The target is a queuine tRNA-ribosyltransferase from Cyanobacteriota, possibly just one domain of the protein. The binder, a nanobody, meets it at a patch of helices and adjoining loops, where hydrophobic side chains lie among polar and charged ones.

Target sequence: MFFYFSGLSEINDALMLKRASVNQVLVNPTKIHLSQGFLKVALDSNAYYHFRYGGTLDVIRYMEIAVSGNYAWISAPDVIGDPETTYQNWLTARRWLKQNFESSPVRMIPVWGWDTPKKFLNHYLQQSRIVGIGGLVMLMRQGKSKNLEERANLLRRGSANAYKILRQLKTLCQQYPQRFHIYGCNWTVALNHLRSLAYSTDSSLAWDGARYGLIIHTRNGKLIRTPAWELEFEGNREARCIACARNIRRFMAKR

Starting nanobody: QVQLQESGGGLVQPGGSLRLSCAASGSISNFRAMGWYRQDPGKGRELVALIQSSGKTLYAGSVKGRFTISRDNAKNTVYLEMSSLKPEDTAVYYCNANKNTEGGDIEFFWGQGTQVTVSS

Folding the sequences together gives this model.
């Protein structure tokens, strides 16, 4: 499974990933400047920002930004919670590429919102080799706690709702093997299960070293989260994130 | 802030050649891409050619093999060499550029346009 590191917000994040020998990142248009020097860069439309904070996506402007850079692939400009507009944006972006170029200068993938009508998923599967599955981040959110040990345990176990969604997602990926990019897969249990089934994914998991004081590492062939104090890890926030990024990269490279 | 000024448009016979120039009021080294769009009356703007900061070039299918985009960073200028011109190439040609602002947003810059007319 191809893995893209996401969640870059400032230049030091890019430097930490480079220290971890990370080669592949996913950025949105406001973070393209952070992607310099990575071997493969994927472009996302920033749909989550618009969902959280408002505003509208200009499809043609997004496509103009996309052709201005060299990306391994780009997300079609999706609208979270609006599968009809998402489908029309996909068609508009495809028409723009066809009208302007004999062959597309970009690899664009459509995005299907989780738990939206399956007719759109079927359309995308007929129109593209790879289909993105979005809208999972909030549905697969882990539990919260002020106690670091309890929070780490909740993050390891997941929630009953997150396991239900993972089962459904795993079934879908088994039906269409190597056909999906899974957006925002920020759960190590999900990565362990989807690694052989999904085509690719992106994740901000590397930042859990700073966010939750965790080390992400491999134990018994599985990617797990362990509190840094349980491992007697001597490094600071930055060292924890570099270790997480390095360990995730190595885990994903094994297969 | 950054201003783009086109020049080199005019009237030319079918099969003729023109060279368009786009001079920037500041350094072009930090632009993500610069290029040319064209617009027929009553239609939207269409992409003609693009040159990325890496030097990679992209062309519309209708002009590929006939037009060549290039840039000169020392002169802060982008060129469009147009050859084998056809009547359907008649349009107003606009220079365009984009870059990241200090806040990370993408800013687009447009020239005022130069008329190219291909007619007998």
């Amino acid at each position: 499974m191809f893995f893209y590191f996401s969640g870059l917000s400032e230049i030091n994040d890019a430097l930490m990933l480079k220290r971890a020998s990370v080669n592949q990142v996913l950025v949105n248009p406001t973070k393209i400047h952070l992607s310099q020097g990575f071997l493969k860069v994927a472009l996302d439309s920033n749909a989550y920002y618009h969902f959280r904070y408002g505003g509208t996506l200009d499809v043609i402007r997004y496509m103009e930004i996309a052709v201005s850079g060299n990306y391994a692939w780009i997300s079609a400009p999706d609208v979270i919670g609006d599968p009809e507009t998402t489908y029309q944006n996909w068609l508009t972006a495809r028409r723009w590429l066809k009208q302007n170029f004999e062959s597309s200068p970009v690899r664009m993938i459509p995005v299907w919102g989780w738990d939206t009508p399956k007719k759109f998923l079927n359309h995308y599967l007929q129109q593209s080799r790879i289909v993105g599955i979005g809208g999972l981040v909030m549905l697969m959110r882990q539990g919260k706690s002020k106690n670091l040990e309890e929070r780490a345990n909740l993050l390891r176990r997941g929630s009953a709702n997150a396991y239900k969604i993972l089962r459904q997602l795993k079934t879908l990926c088994q039906q269409y093997p190597q056909r999906f990019h899974i957006y925002g897969c920020n759960w190590t249990v999900a990565l362990n299960h989807l690694r052989s089934l999904a085509y690719s994914t992106d994740s901000s998991l590397a930042w859990d070293g700073a966010r939750y004081g965790l080390i992400i590492h491999t134990r018994n062939g599985k990617l797990i989260r362990t509190p840094a104090w349980e491992l007697e890890f001597e490094g600071n926030r930055e060292a924890r994130c570099i270790a997480c990024a390095r360990n995730i990269r190595r885990f994903m490279a094994k297969r | 802030q950054v201003q783009l000024q086109e020049s080199g448009g005019g009237l030319v016979q079918p099969g003729g050649s023109l060279r368009l120039s786009c001079a920037a009021s500041g350094s072009i080294s930090n632009f993500r891409a610069m290029g040319w769009y064209r617009q027929d009356p009553g239609k939207g703007r269409e992409l003609v050619a693009l040159i990325q900061s890496s030097g990679k070039t992209l062309y519309a299918g209708s002009v590929k093999g006939r037009f060549t985009i290039s840039r000169d960073n020392a002169k802060n200028t982008v060129y469009l060499e147009m050859s084998s011109l056809k009547p359907e190439d008649t349009a107003v040609y606009y220079c365009n550029a984009n870059k990241n602002t200090e806040g990370g947003d993408i800013e687009f810059f447009w020239g005022q346009g130069t008329q190219v007319t291909v007619s007998s």

Residues are numbered sequentially along each chain, with no antibody numbering scheme. Every structure and outcome here is a computed prediction, and none comes from the bench.

At the start, the binder's CDR1 lies against target Ile32 and Ser68, CDR2 covers Val67 and the loop beyond it, and CDR3 reaches His33 and the helical stretch from Arg61 to Ile65. The framework joins in at target Glu64, Asn100 and Phe101. This design is our first running best.

Adding A33P in CDR1 and L50F in CDR2 should make binding much weaker. Binder Ala33 packs against target Ser68 and Leu50 against target Val67, but the variant has no reliable placement on the target. Proline constrains the backbone and phenylalanine needs more room than leucine, so either could spoil a close fit.

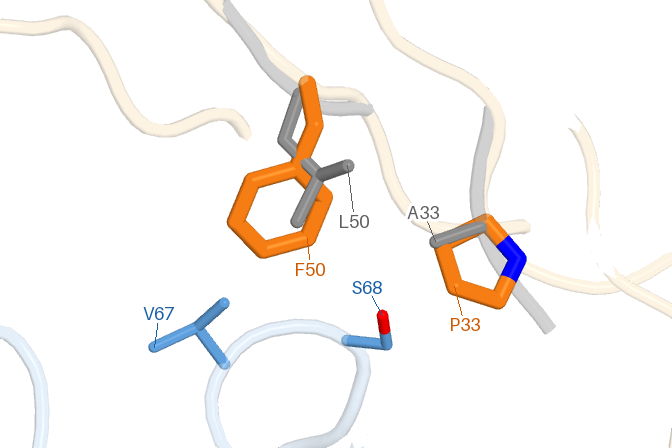
L50F and A33P, overlaid on the earlier pose near target Val67 and Ser68, with old side chains gray, new ones orange and target residues blue. Here and below, any dashes link polar atoms that lie close in one sampled model; a bond that most other predictions lack is treated as absent in the text.

Our calculations indicate that N98I, in CDR3, strongly disfavors the complex. Binder Asn98 hydrogen-bonds to target Ser68, which an isoleucine side chain cannot do, and no convincing pose remains. In the starting design, that polar contact may help hold the loop in register.

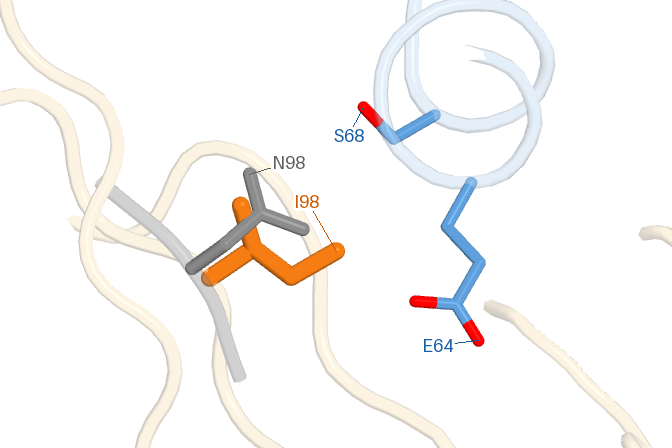
N98I with target Glu64 and Ser68.

With G104N, I106F and F108S together in CDR3, the binder is a far weaker predicted hit than the running best. Binder Gly104 only grazes the target, but Ile106 packs on target Ile65 and makes a backbone hydrogen bond to Arg61, while Phe108 lies across target Arg61, Glu64 and Ile65. The variant does not dock convincingly. Trading that broad ring for a small hydroxyl is a plausible cause, though the swaps cannot be separated.

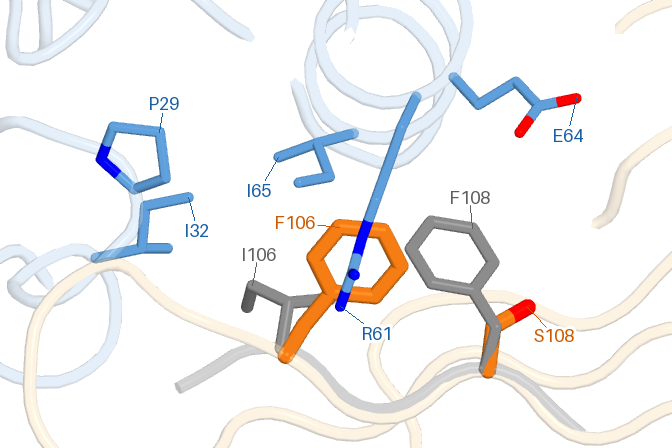
I106F and F108S, overlaid on the earlier pose near target Pro29, Arg61, Glu64 and Ile65.

For L58V in CDR2 with N100Q and F108M in CDR3, the computed effect is very unfavorable. Binder Leu58 rests on target Val67 and Pro105, and binder Asn100 on target His33. Valine has less reach, glutamine has more, and methionine replaces the flat ring at 108 with a flexible chain. Any of these could explain why the pose becomes uncertain.

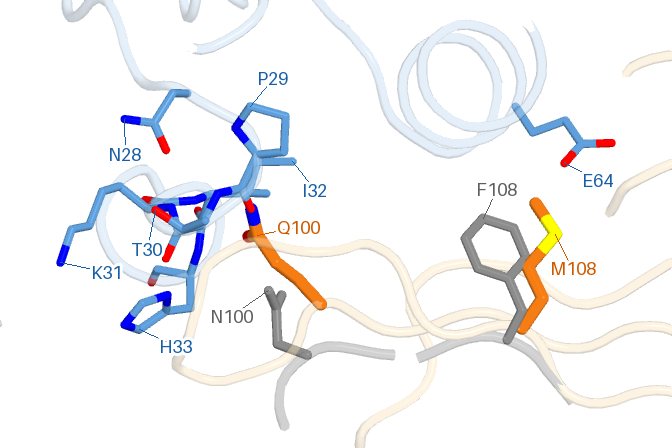
N100Q and F108M, overlaid on the earlier pose near target Ile32, His33 and Glu64.

Try D105L in CDR3, and predicted binding drops. Binder Asp105 only brushes target Thr30, and leucine finds no lasting contact. The neighboring Ile106 also loses its backbone hydrogen bond to target Arg61, so the aspartate may matter through the shape of the loop. We still have the starting design.

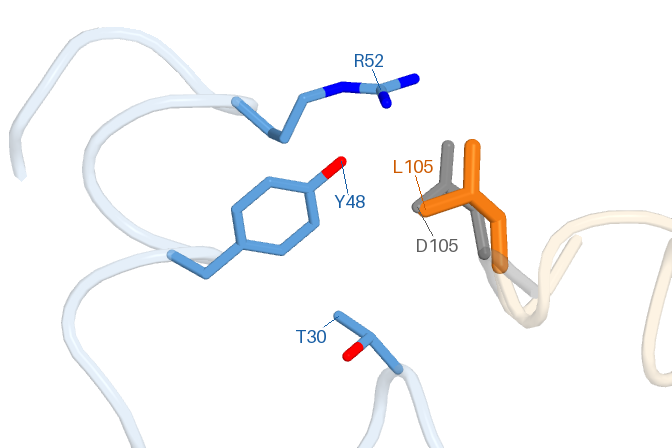
D105L with target Thr30, Tyr48 and Arg52.

Adding R32F in CDR1 with N100L and I106P in CDR3 should tighten binding. Binder Arg32 packs on target Ile32 and hydrogen-bonds to Tyr71 and the Ile65 backbone; phenylalanine gives up those bonds and packs against target Ile32, Ser68 and Gly69. Binder Leu100 keeps the contact with target His33 and adds Ile32. Binder Pro106 retains its contacts with target Ile65 and Arg61 and also covers Pro29.

Elsewhere, new hydrogen bonds link binder Gln52 to the target's Ser68 backbone and the binder's Thr101 backbone to target His33, while the Leu47 backbone lets go of target Asn100. Better burial of the nonpolar surface around target Pro29 and Ile32 seems the likely gain, though no single swap can take the credit. All three carry forward.

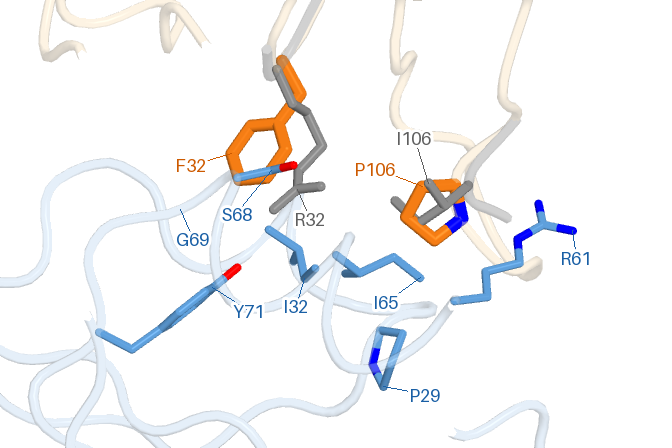
R32F and I106P with target Pro29, Ile32, Arg61, Ile65, Ser68, Gly69 and Tyr71.

The calculations indicate that E102P, in CDR3, favors the complex. Proline packs on target His33 just as glutamate does, but the loop's hydrogen bonding shifts: binder Thr101 releases His33, and binder Gly103 pairs backbone to backbone with target Thr30. Proline may steady a turn that suits this surface. The variant becomes the running best.

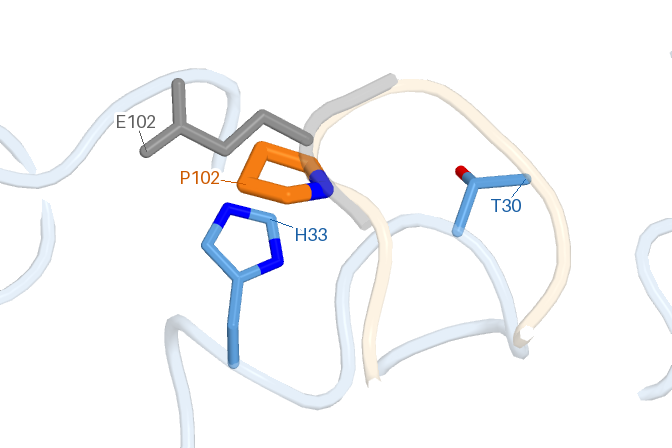
E102P with target Thr30 and His33.

Carrying A33L, Q52M and the reversion P102E, the binder is predicted to be a much weaker hit. No dependable pose emerges. Binder Gln52, in CDR2, hydrogen-bonds to the backbone of target Val67 and packs on Ser68 and Gly69; methionine lacks the amide for that bond, and leucine at 33 may crowd target Ser68. Since the binder has already docked with Glu102, I suspect the other two swaps more.

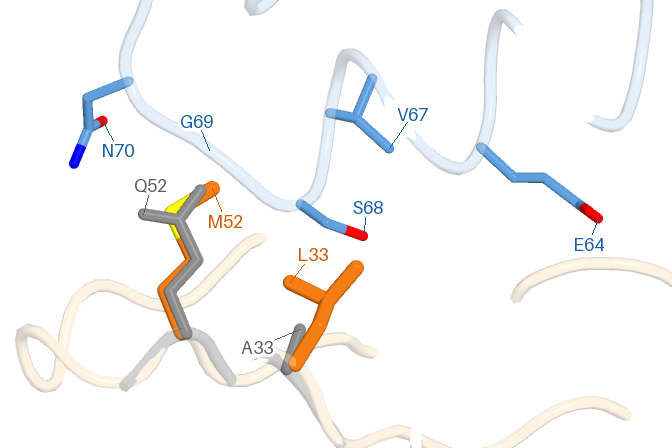
Q52M and A33L, overlaid on the earlier pose near target Val67, Ser68 and Gly69.

The modelled effect of A33Y, Q52L and D105Y is strongly unfavorable. Again the binder finds no settled position. This variant also puts bulk against target Ser68 and removes the amide that bonds to the target backbone, which suggests a similar problem. It additionally replaces Asp105, at the edge of target Pro29 and Thr30, so the blame stays uncertain.

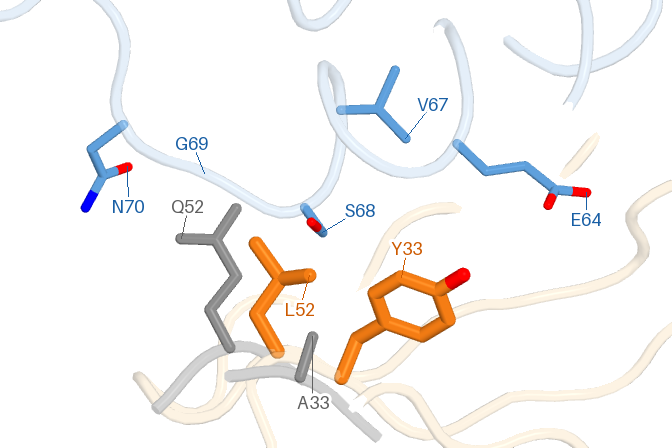
Q52L and A33Y with target Glu64, Val67, Ser68, Gly69 and Asn70.

With L58Y alone, modelled binding falls sharply. Binder Leu58 sits against target Val67 and Pro105, and with tyrosine there the complex has no trustworthy pose. This nonpolar spot appears to fit a branched aliphatic side chain better than a long ring tipped with a hydroxyl.

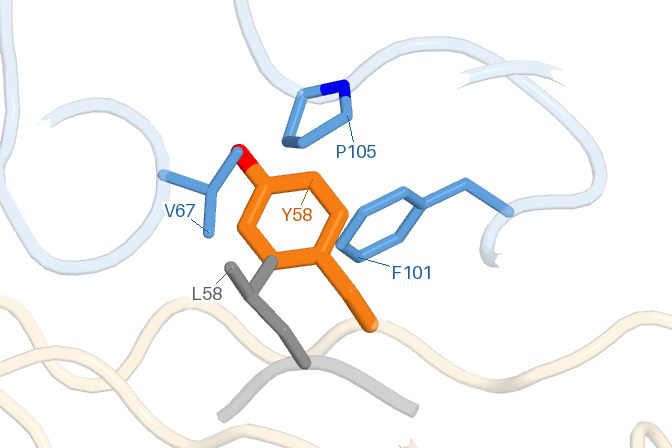
L58Y with target Val67, Phe101 and Pro105.

Adding P102T should leave binding about the same. Threonine only skims target His33, where proline packs against it. The backbone bond from binder Gly103 to target Thr30 goes, and the one from binder Thr101 to target His33 returns. The loop seems to have alternative workable arrangements, so that particular bond cannot be the whole of proline's advantage over glutamate. Pro102 stays.

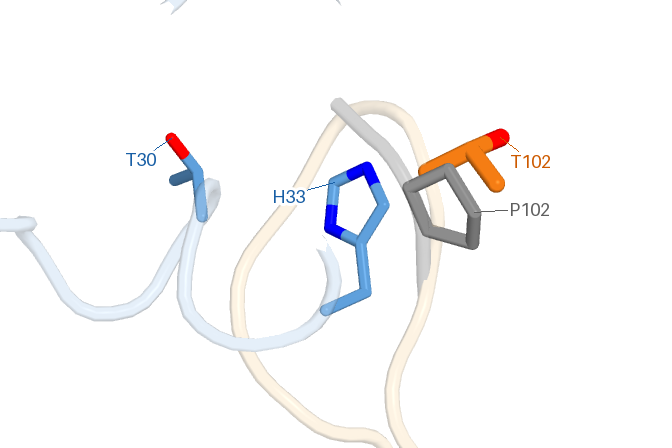
P102T with target Thr30 and His33.

By our calculations, F32L in CDR1 with S54N in CDR2 strongly disfavors the complex. Binder Leu32 keeps target Ile32 but loses the ring's contacts with Ser68 and Gly69. Binder Asn54 just reaches target Asn70, where serine has no steady partner. CDR3 loosens too: Leu100 leaves target Ile32, Pro102 leaves His33, and Gly103 loses its bond to Thr30. The damage spreads well beyond the swaps, and either could have started it.

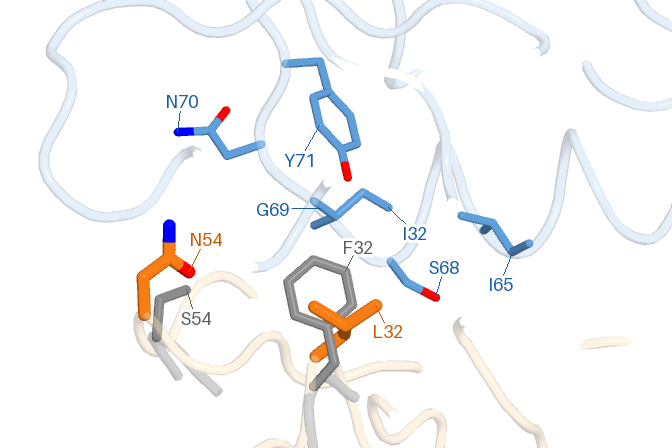
F32L and S54N with target Ile32, Ser68, Gly69 and Asn70.

The binder with G104K in CDR3 is a stronger predicted hit than the running best, and replaces it. Lysine, like glycine, makes only glancing contact with target Pro29 and Thr30, so the contacts do not explain the gain.

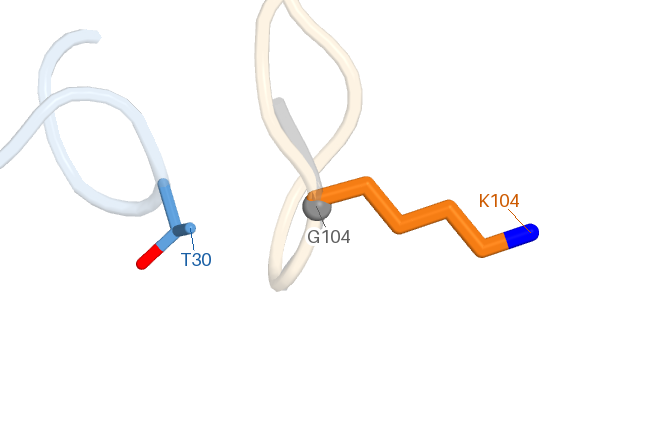
G104K with target Thr30.

For N98I with T101R, both in CDR3, the computed effect is favorable. Binder Ile98 gives up asparagine's hydrogen bond to target Ser68 and lies lightly against Glu64 and Ser68, while Arg101, like threonine, only brushes target Thr30. The contacts offer no clear reason for the improvement. Recall that N98I alone fared very badly in the starting design. Perhaps the remodelled loop no longer needs that bond, or perhaps Arg101 compensates. Both swaps are kept.

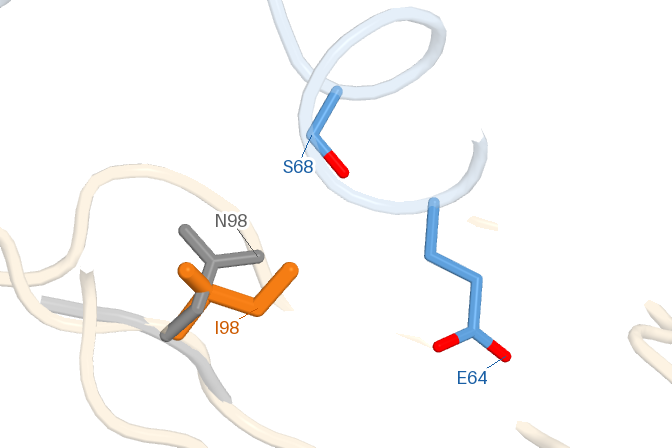
N98I with target Glu64 and Ser68.

Try Y59W in CDR2 with P106E and F108K in CDR3, and predicted binding drops steeply. Binder Tyr59 is marginal, near target Asn100 and Phe101, but Pro106 and Phe108 both cover target Ile65, along with Pro29 and the Arg61 and Glu64 side chains. The variant has no credible pose. Putting charges on that hydrophobic patch is the likeliest cost, even with charged target residues nearby.

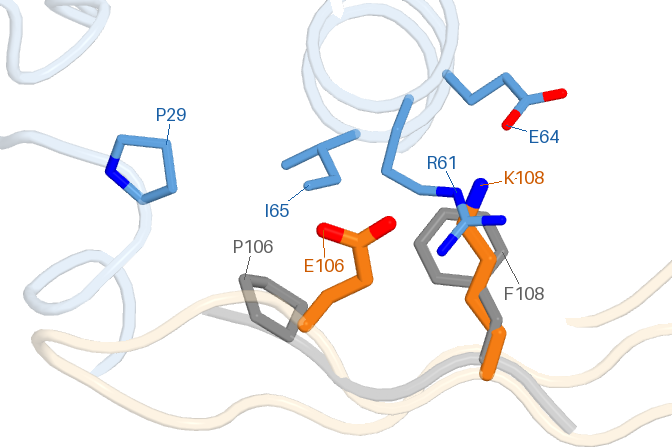
P106E and F108K, overlaid on the earlier pose near target Pro29, Arg61, Glu64 and Ile65.

Adding P106R by itself should weaken binding greatly. The binder shifts to a different pose, in which Arg106 has left target Pro29 and Ile65 to hydrogen-bond with the backbone of target Gly69 and Pro105 and to engage Asn70. The new polar contacts evidently do not make up for the move. The original spot appears to want a compact nonpolar residue.

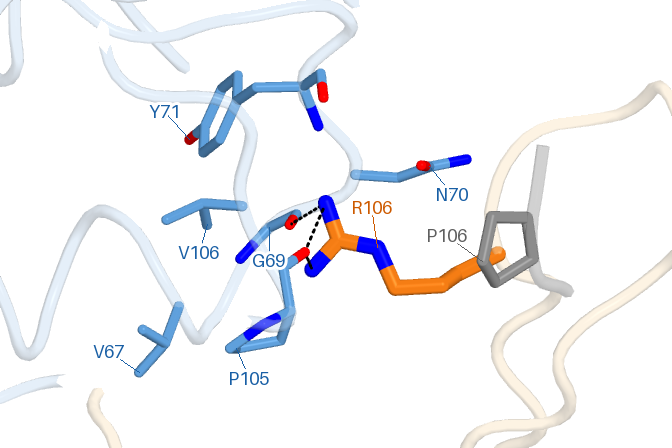
P106R with target Gly69, Asn70 and Pro105, with the earlier binder superimposed.

The calculations find F32Q with Y59V about neutral. Binder Gln32 keeps target Ser68 but loses Ile32 and Gly69, and Val59 only grazes target Phe101. So the ring at 32 seems dispensable in this background, unless Val59 offsets its loss, and lost packing alone may not explain the poor showing of F32L with S54N. The running best is unchanged.

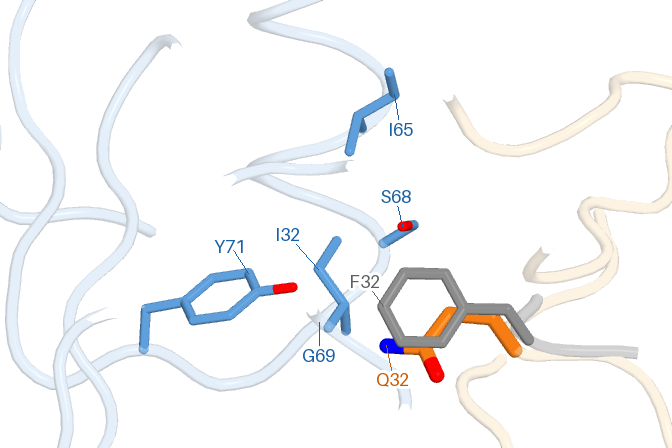
F32Q with target Ile32, Ile65, Ser68, Gly69 and Tyr71.

The best design overall carries R32F, N98I, N100L, T101R, E102P, G104K and I106P. It is predicted to bind far better than the start, with a confidently modelled interface.

Final nanobody: QVQLQESGGGLVQPGGSLRLSCAASGSISNFFAMGWYRQDPGKGRELVALIQSSGKTLYAGSVKGRFTISRDNAKNTVYLEMSSLKPEDTAVYYCNAIKLRPGKDPEFFWGQGTQVTVSS

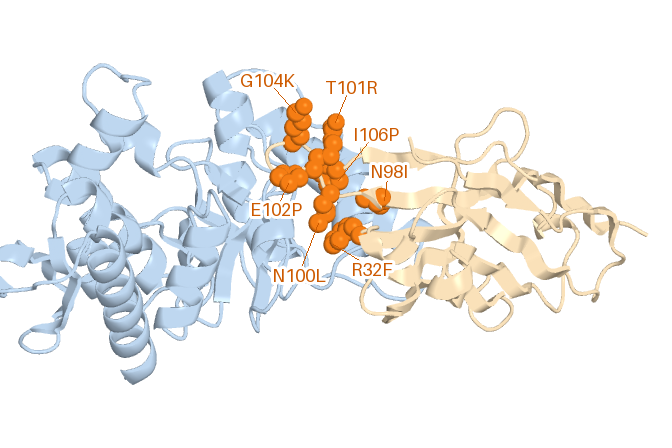
The whole final complex, with the target pale blue, the binder pale orange and side chains that differ from the start as orange spheres.

For this target, the predictions favor nonpolar cover over its Pro29, Ile32, His33 and Ile65, supplied here by binder Phe32, Leu100, Pro106 and Phe108, although glutamine can serve at 32 alongside Val59. They favor binder leucines at 50 and 58 against target Val67, a small residue at 33 against target Ser68, and a hydrogen-bonding amide at 52 facing the backbone of target Val67 and Gly69. In the framework, the favored designs keep Tyr37 bonded to target Glu64, Leu47 on target Phe101 and Gly61 paired with the target's Asn100 backbone, though none of these was varied.

At the tip of CDR3, the predictions favor proline or threonine at 102 beside target His33 and lysine at 104, and they accept isoleucine at 98 in the remodelled loop with Arg101. The clearest things to avoid are tyrosine at 58, arginine at 106 and leucine in place of Asp105. Replacing Ala33, Gln52 or Phe108 also looks risky, though that evidence comes only from combined swaps.